The target is an ACB domain-containing protein from leotiomyceta.

Target sequence: MVTQSEAFKKAAEESKQLTSKPSNEDLLEIYALYKIGTGEDVEKAPAPGGKAKLKAWQKAVDDGITVEQAQEKYVAKVEEMKTTYGFDANKQPEAVGQE

Starting minibinder sequence: SLRRVSEREVRRAARDLWSVISRIFYQGVASESLIRRLDRLYRRARRIAEIADEQDYESEDADMLYIGIERAPDVREAYRRYLRRLRR

This is the structural model for those sequences.
């Protein structure tokens, strides 16, 4: 139904390869952009496991962010976060991978 | 049947969950015992978050708890991928 750009799909994978914990504010921002970018409807969301997530999502919807804009903003935000928090394309739990 | 949560309970649940997430996901330290601890802390965190949501409890610690609950499945999946590579 909603088409996700290749850049958006790549950014979603890269957001899981950061090497330090992002701030709560940044995590909430990319959460909201991801939900809109995948075409999820905030009115039909399951009961949230967190009010902060719903608030961030609802605010982005209320600000008029479209699906295409959300995908573009998500890509840009993840690129910023890679710089801020560090990025490793080969990231794995190192202790489990070492003798 | 639901009970009320205290600030102390929410803070403790959030801190414990994020301590394990950080060790595994961001510091790259993982073991079977640490993953079992992640699973226990995740289940506790979800119970506390459900109660907090029903009583409209809001705080910075609750935000931290909710974000941790969302991240924990990604941490567990990273560990599963690692195990699959070791077995090849």
């Amino acid at each position: 139904m909603v088409t996700q750009s290749e850049a958006f799909k790549k950014a979603a994978e890269e957001s899981k390869q950061l090497t330090s914990k992002p701030s709560n504010e940044d995590l909430l921002e990319i959460y909201a952009l991801y939900k809109i970018g995948t075409g999820e409807d905030v009115e039909k969301a399951p009961a949230p496991g967190g009010k902060a997530k719903l608030k961030a999502w609802q605010k982005a919807v209320d600000d008029g962010i479209t699906v295409e804009q959300a995908q573009e903003k998500y890509v840009a935000k993840v690129e910023e976060m890679k710089t801020t928090y560090g990025f490793d394309a080969n990231k794995q739990p190192e202790a489990v991978g070492q003798e | 049947s639901l009970r009320r949560v205290s600030e102390r309970e929410v803070r403790r649940a959030a801190r414990d969950l994020w301590s394990v997430i950080s060790r595994i996901f961001y510091q790259g330290v993982a073991s079977e015992s640490l993953i079992r601890r992640l699973d226990r802390l995740y289940r506790r965190a979800r119970r506390i978050a459900e109660i907090a949501d029903e009583q409209d409890y809001e705080s910075e610690d609750a935000d931290m708890l909710y974000i941790g609950i969302e991240r924990a499945p990604d941490v567990r999946e990273a560990y599963r991928r690692y195990l699959r590579r070791l077995r090849r």

All structures here are models, and every effect on binding is a prediction from evaluating those modelled interfaces, not a measurement.

## Round 1: Y26R

Y26R is predicted to weaken binding. In the starting design, Y26 on the binder's first helix lies against a target loop made of T19, S20, K21 and P22. With arginine there, the model cannot place the binder reliably, so there are no new contacts to compare. A flat ring can cover a proline and the hydrocarbon part of a lysine, whereas arginine is flexible and brings a positive charge close to the target's K21. Either difference could account for the loss. The starting design remains the baseline.

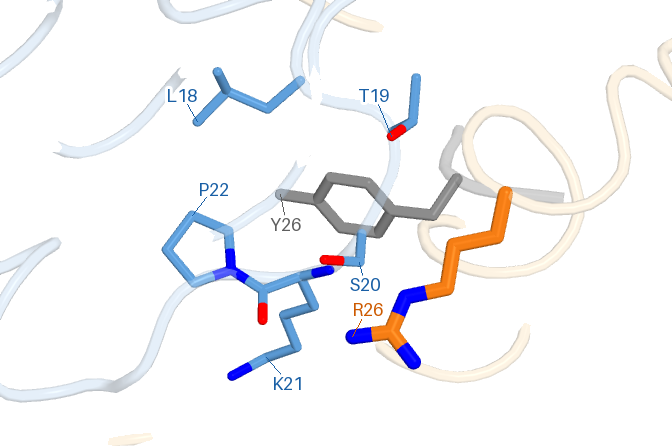
Y26R beside target residues L18 to P22, with the old side chain in gray, the new one in orange and the target's residues in blue. In every panel, a dashed line is a polar contact in that particular model; the discussion ignores those that don't recur across predictions.

## Round 2: I67L

The calculation favors I67L. Position 67, on the binder's third helix, rests against the target's helical residues N24, L27 and L28, and leucine touches the same ones as isoleucine. Elsewhere, binder E58 gains a salt bridge with target K51.

The two side chains are equal in size and similarly hydrophobic, but leucine branches farther from the backbone and generally suits a helix better. It may therefore fit this leucine-lined surface more comfortably. I67L joins the baseline.

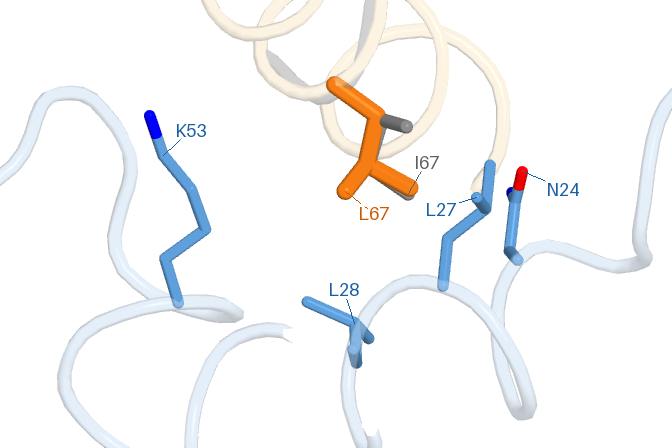
I67L with target residues N24, L27, L28 and K53.

## Round 3: R85E

R85E leaves predicted binding essentially unchanged. R85, near the end of the binder's third helix, hydrogen-bonds to target Q92, while glutamate only grazes that residue. Since both the bond and the positive charge can go without a clear cost, this contact seems to contribute little. The baseline keeps R85.

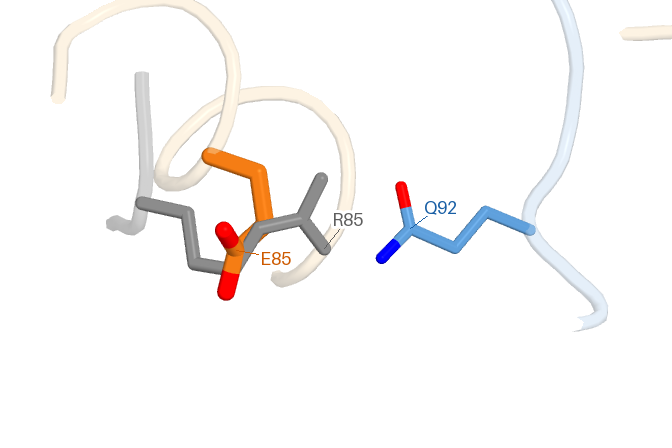
R85E next to target Q92.

## Round 4: R81Q

The calculation is indifferent to R81Q. One helical turn before position 85, the binder's R81 just brushes target E13, and glutamine has no lasting contact with the target. Arginine and glutamate could attract each other, but in this pose there is apparently little interaction to lose. The swap is not kept.

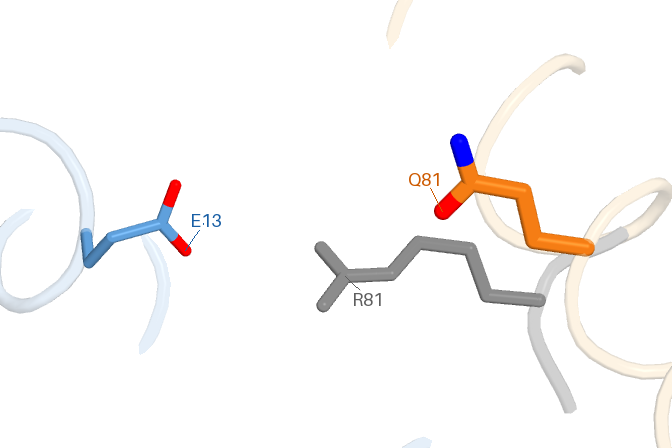
R81Q near target E13.

## Round 5: R85K

With R85K, predicted binding stays about level. Lysine preserves the positive charge but replaces the hydrogen bond to target Q92 with a glancing touch. Arginine, glutamate and lysine all fare alike at binder position 85, which suggests that its charge hardly matters in this pose. The baseline is unchanged.

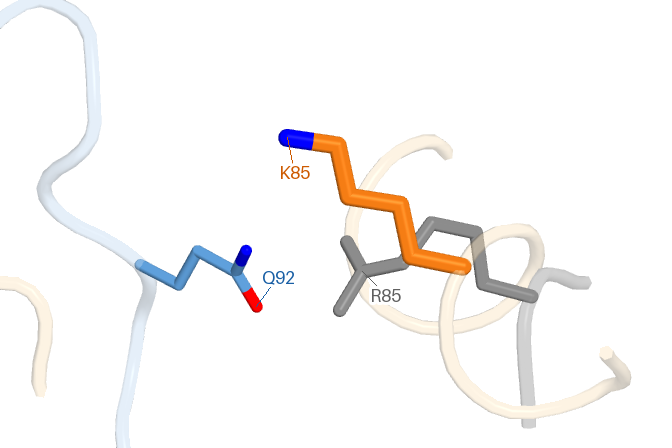
R85K next to target Q92.

## Round 6: A78L

A78L is neither favored nor disfavored by the calculation. Alanine at this spot on the binder's third helix touches P93 in the target's C-terminal tail. Leucine meets target E94 instead, and binder Y82 loses its own contact with E94. The larger side chain seems to trade contacts rather than add them, and a glutamate offers it little hydrophobic surface. A78 stays.

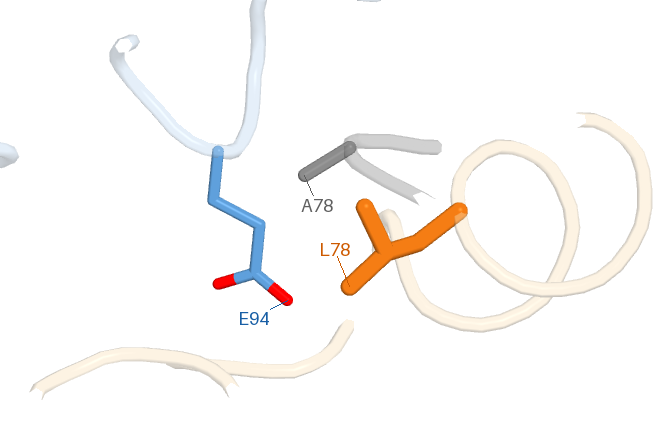
A78L with target E94, the old binder laid onto the new pose.

## Round 7: D56S

D56S is predicted to strengthen binding by a wide margin. D56, in the loop between the binder's second and third helices, lies against target K51 and forms a salt bridge with it. Serine makes no persistent target contact, and the binder settles into a different pose.

D53, on the binder's second helix, now sits against target K51 and hydrogen-bonds to its backbone, while binder S22 reaches target K21. In exchange, binder Y26 leaves target T19, and binder G28 and A30 lose their backbone hydrogen bonds with target E94.

The gain probably comes from the rearrangement as a whole, with the old salt bridge perhaps having held the binder in a poorer position. An attractive-looking charge pair is not always worth preserving. D56S is carried forward.

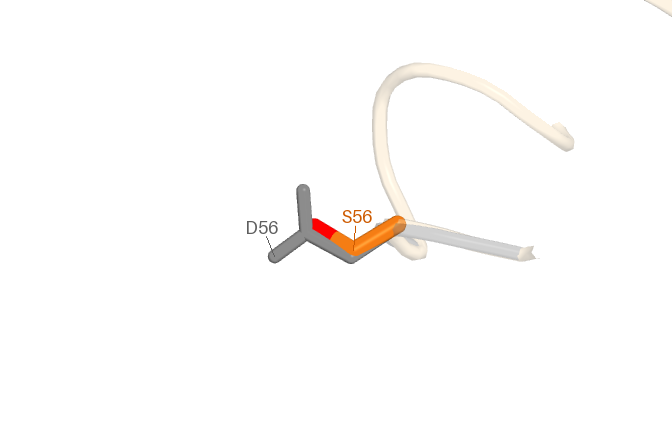
D56S, with the old binder laid onto the new pose and no target residue close enough to be drawn.

## Round 8: R15E+E32R

R15E+E32R is favored by the calculation. Position 15 is on the binder's first helix and position 32 on its second, and neither has a stable target contact before or after.

The differences appear along the target's tail. Binder G28 forms a backbone-to-backbone hydrogen bond with target G97, binder Y82 comes to rest on that glycine, and binder R81 forms a salt bridge with target E94. Moving the charges may make this part of the binder more welcoming to the acidic tail, but the contacts do not show how, and neither swap can be credited alone. Both enter the baseline.

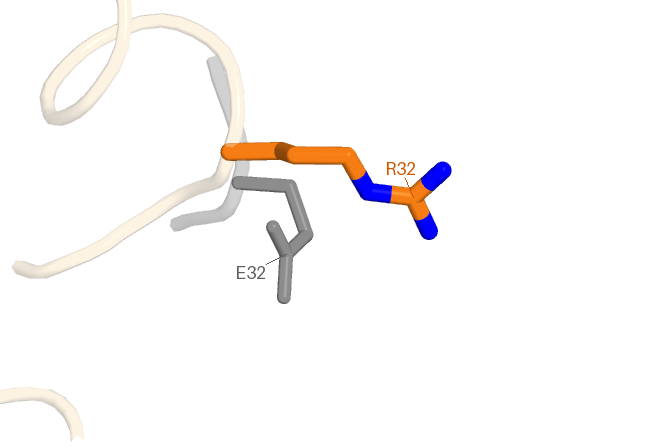
E32R, with no target residue near enough to be drawn.

## Round 9: G28K

The calculation strongly disfavors G28K. G28 sits in the loop after the binder's first helix, where its backbone pairs with that of target G97. Lysine gives up this bond, instead forming a salt bridge with target D88 and leaning on target K91.

The pose moves. Binder E58 pairs with target K51 and binder D63 touches target A52, but binder S22 loses target K21, and binder D53 loses its hold on target G49, including a backbone hydrogen bond. Glycine lets backbones approach closely and permits turns that other residues resist, so a side chain here may disrupt more than a new salt bridge can repay. G28 is retained.

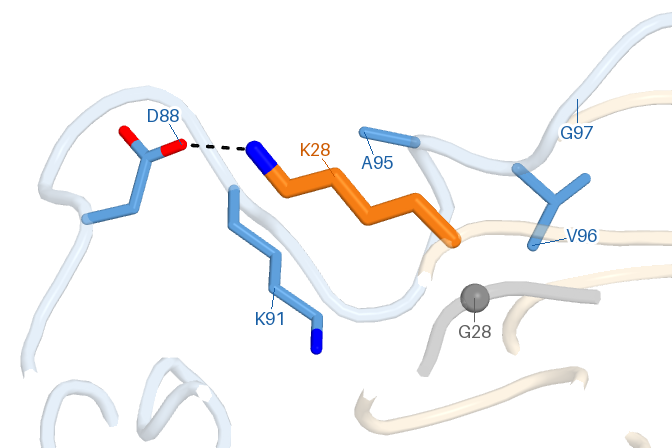
G28K with target residues D88, K91, A95, V96 and G97.

## Round 10: D63N+E70Q

A large loss in binding is predicted for D63N+E70Q, which turns two acids on the binder's third helix into neutral amides. D63 lies against target L28, L54 and K55. Asparagine keeps L28, touches target K53 and hydrogen-bonds to the backbone of L54, but leaves K55. E70 rests on target Y31, hydrogen-bonds to it and forms a salt bridge with target K35. Glutamine retains only the packing on Y31.

Binder Y66 gains contact with target K53, while binder D53 loses its contact with target K51 and its hydrogen bond to the backbone of target A52. Negative charge plausibly suits this lysine-rich face, although the paired swap cannot show which acid matters more. The baseline keeps both acids.

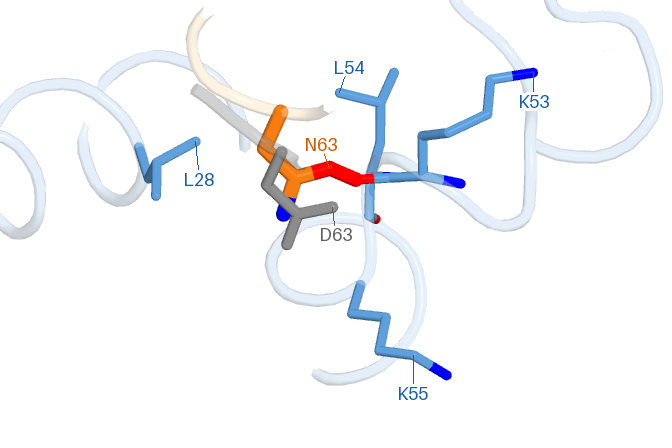
D63N among target residues L28, K53, L54 and K55.

## Round 11: G28Y

G28Y is heavily disfavored by the calculation. Tyrosine in this binder loop lies against target K91 and Q92, and the backbone bond to target G97 is gone. The pose shifts, bringing binder Y26 to target T19 and binder S56 and E58 to target K51. However, binder F25 and Y26 lose their backbone hydrogen bonds to target K91, and binder S22 parts from target K21.

A charged side chain and an aromatic one both displace the binder, pointing to a need for glycine's small size or flexibility. The swap is dropped.

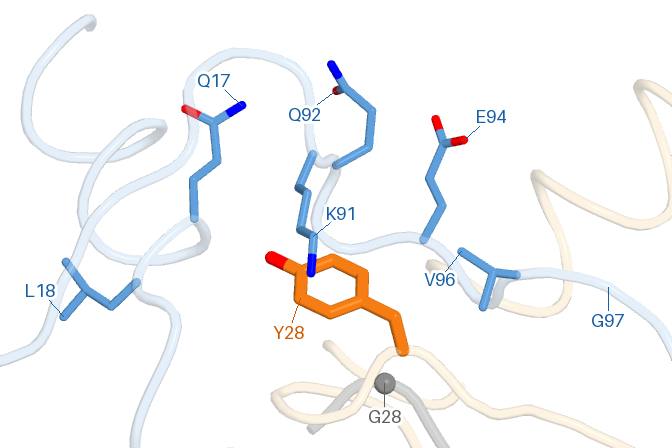
G28Y with target residues Q17, L18, K91, Q92, E94, V96 and G97.

## Round 12: Y26F+D53N

Y26F+D53N is predicted to weaken binding. At binder position 26, phenylalanine reproduces tyrosine's contacts, covering target L18, S20, K21 and P22 and keeping the backbone hydrogen bond to target K91.

More changes at binder position 53. Aspartate hydrogen-bonds to the backbone of target G49, G50, K51 and A52 and nestles against that loop. Asparagine bonds to the backbone of P48 and A52 and packs only against A52. Binder D63 gains a hydrogen bond to the backbone of target A56, but binder Y66, Y79 and Y82 lose target P48, V96 and G97, respectively.

A carboxylate is well suited to accepting hydrogen bonds from a run of backbone NH groups, so D53N is the likelier cause, though the swaps are not tested separately. Neither is kept.

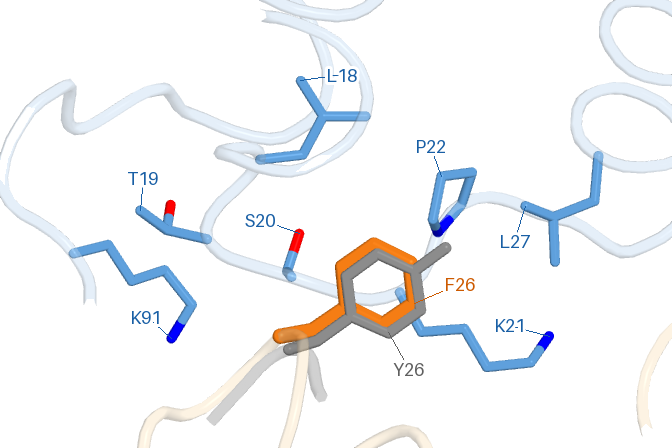
Y26F with target residues L18 to P22, L27 and K91.

## Round 13: L67W

Predicted binding falls sharply with L67W. In the baseline's current pose, binder L67 sits against target L27 and Y31. Tryptophan touches these too, reaches target L28 and K53, and hydrogen-bonds to target N24.

The binder moves, with its D63 meeting target N24 and its Y26 meeting target T19. Meanwhile, on its first helix, W18 loses target L27, S22 loses target K21 and Y26 loses target P22. The bulky ring likely gains its own contacts by prying that helix out of place. L67 stays.

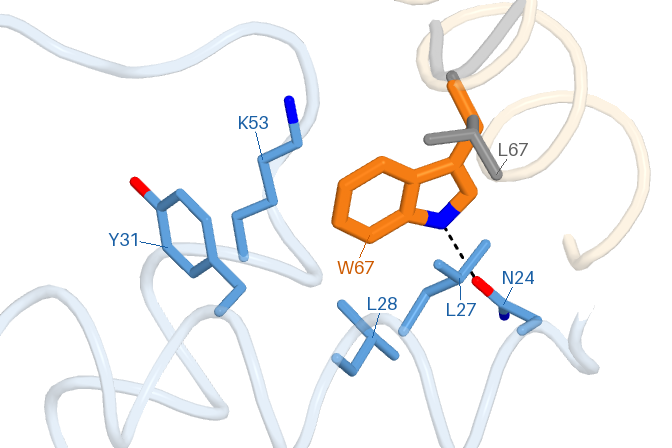
L67W with target residues N24, L27, L28, Y31 and K53, the old binder laid onto the new pose.

## Round 14: Y26L

Y26L is predicted to weaken binding severely. Binder Y26 spans target L18, S20, K21 and P22, with its backbone bonded to target K91, whereas the leucine variant yields no trustworthy pose. Hydrophobic character alone is apparently insufficient. Phenylalanine preserves the local contacts while leucine and arginine both leave the binder's placement uncertain, suggesting that this loop calls for an aromatic ring. The baseline keeps Y26.

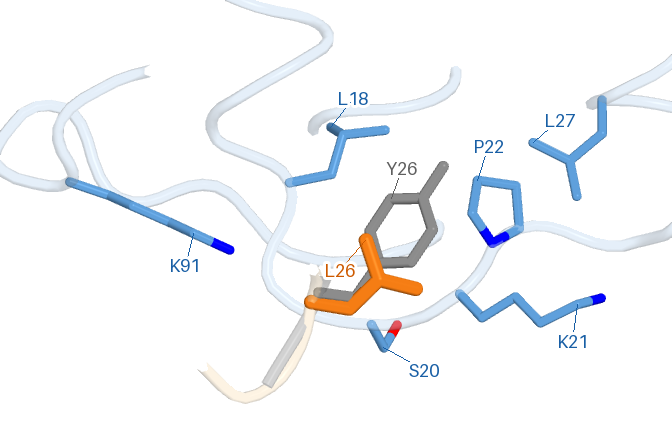
Y26L with target residues L18, S20, K21, P22, L27 and K91, the variant laid onto the earlier design's pose.

## Round 15: L67K

The calculation comes out strongly against L67K. Leucine's contacts with target L27 and Y31 give way to a complex too uncertain to interpret. Lysine would probably have to bury a charge against a largely hydrophobic patch, on a face already rich in lysines. Taken with isoleucine and tryptophan, this suggests that binder position 67 needs a nonpolar side chain of leucine's size and shape. The swap is discarded.

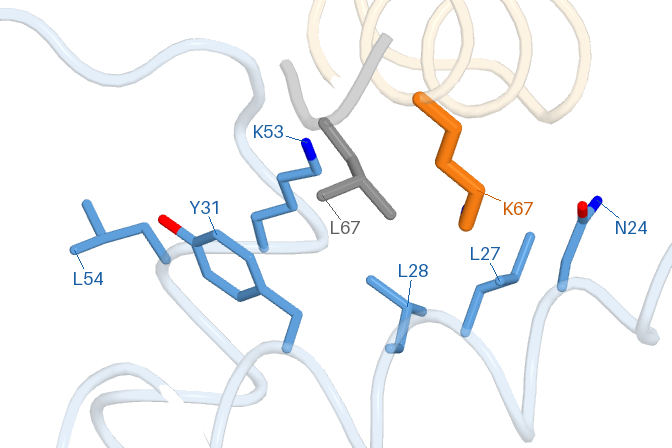
L67K among target residues N24, L27, L28, Y31, K53 and L54.

## Round 16: Y66L

Y66L makes no clear difference to predicted binding. Y66, on the binder's third helix, rests on target P48 and A52, and leucine keeps both while adding target L54. Binder D63 gains a hydrogen bond to the backbone of target A56, but binder D53 loses those to target G49 and G50. The gains and losses may cancel, and a ring seems optional here. The baseline retains Y66.

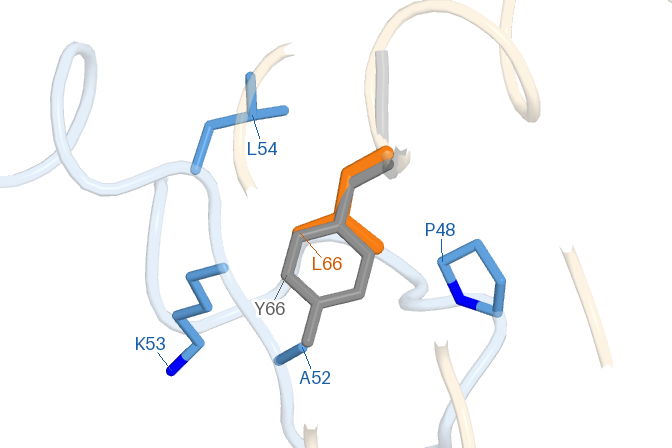
Y66L with target residues P48, A52, K53 and L54.

## The resulting design

The best design is the baseline from round 8, carrying R15E+E32R+D56S+I67L. It is predicted to bind much more strongly than the starting design, and its interface is modelled with confidence.

Final sequence: SLRRVSEREVRRAAEDLWSVISRIFYQGVASRSLIRRLDRLYRRARRIAEIADEQSYESEDADMLYLGIERAPDVREAYRRYLRRLRR

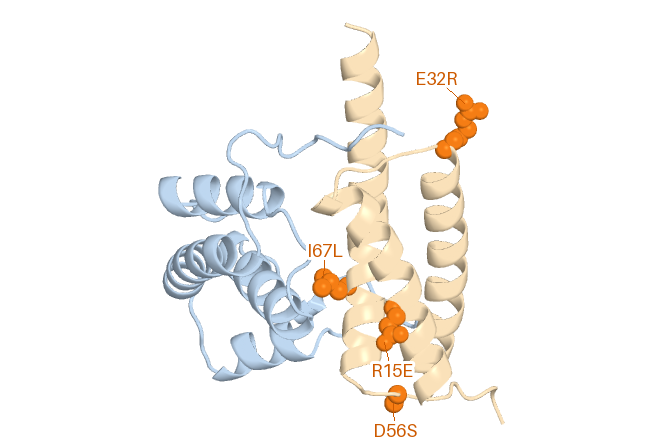
The whole final complex, with the target in pale blue, the binder in pale orange and the side chains that differ from the start as orange spheres.

## What the target wants from a binder

The predictions favor an aromatic ring at binder position 26 over the target's L18 to P22 loop, leucine at 67 against target L27 and Y31, and glycine at 28 to pair with the backbone of the target's tail. Binder W18 and F25 also pack against the target, though neither is varied.

Acids appear to suit the lysine-rich face: binder D53 at the backbone of the target's G49 to A52 loop, D63 beside target K55, and E70 at target Y31 and K35. That evidence comes from paired swaps. Position 56 is the exception, where serine is favored over a salt-bridging aspartate. E15 and R32 are favored as a pair, away from direct contact.

Binder positions 66, 78 and 85 tolerate the swaps tried, as does 81 before it forms its salt bridge with target E94. The predictions argue against bulk or positive charge at 28 and 67, a non-aromatic residue at 26, and neutralizing D63 and E70 together. New local contacts are also a poor trade when they pull the rest of the binder out of its pose.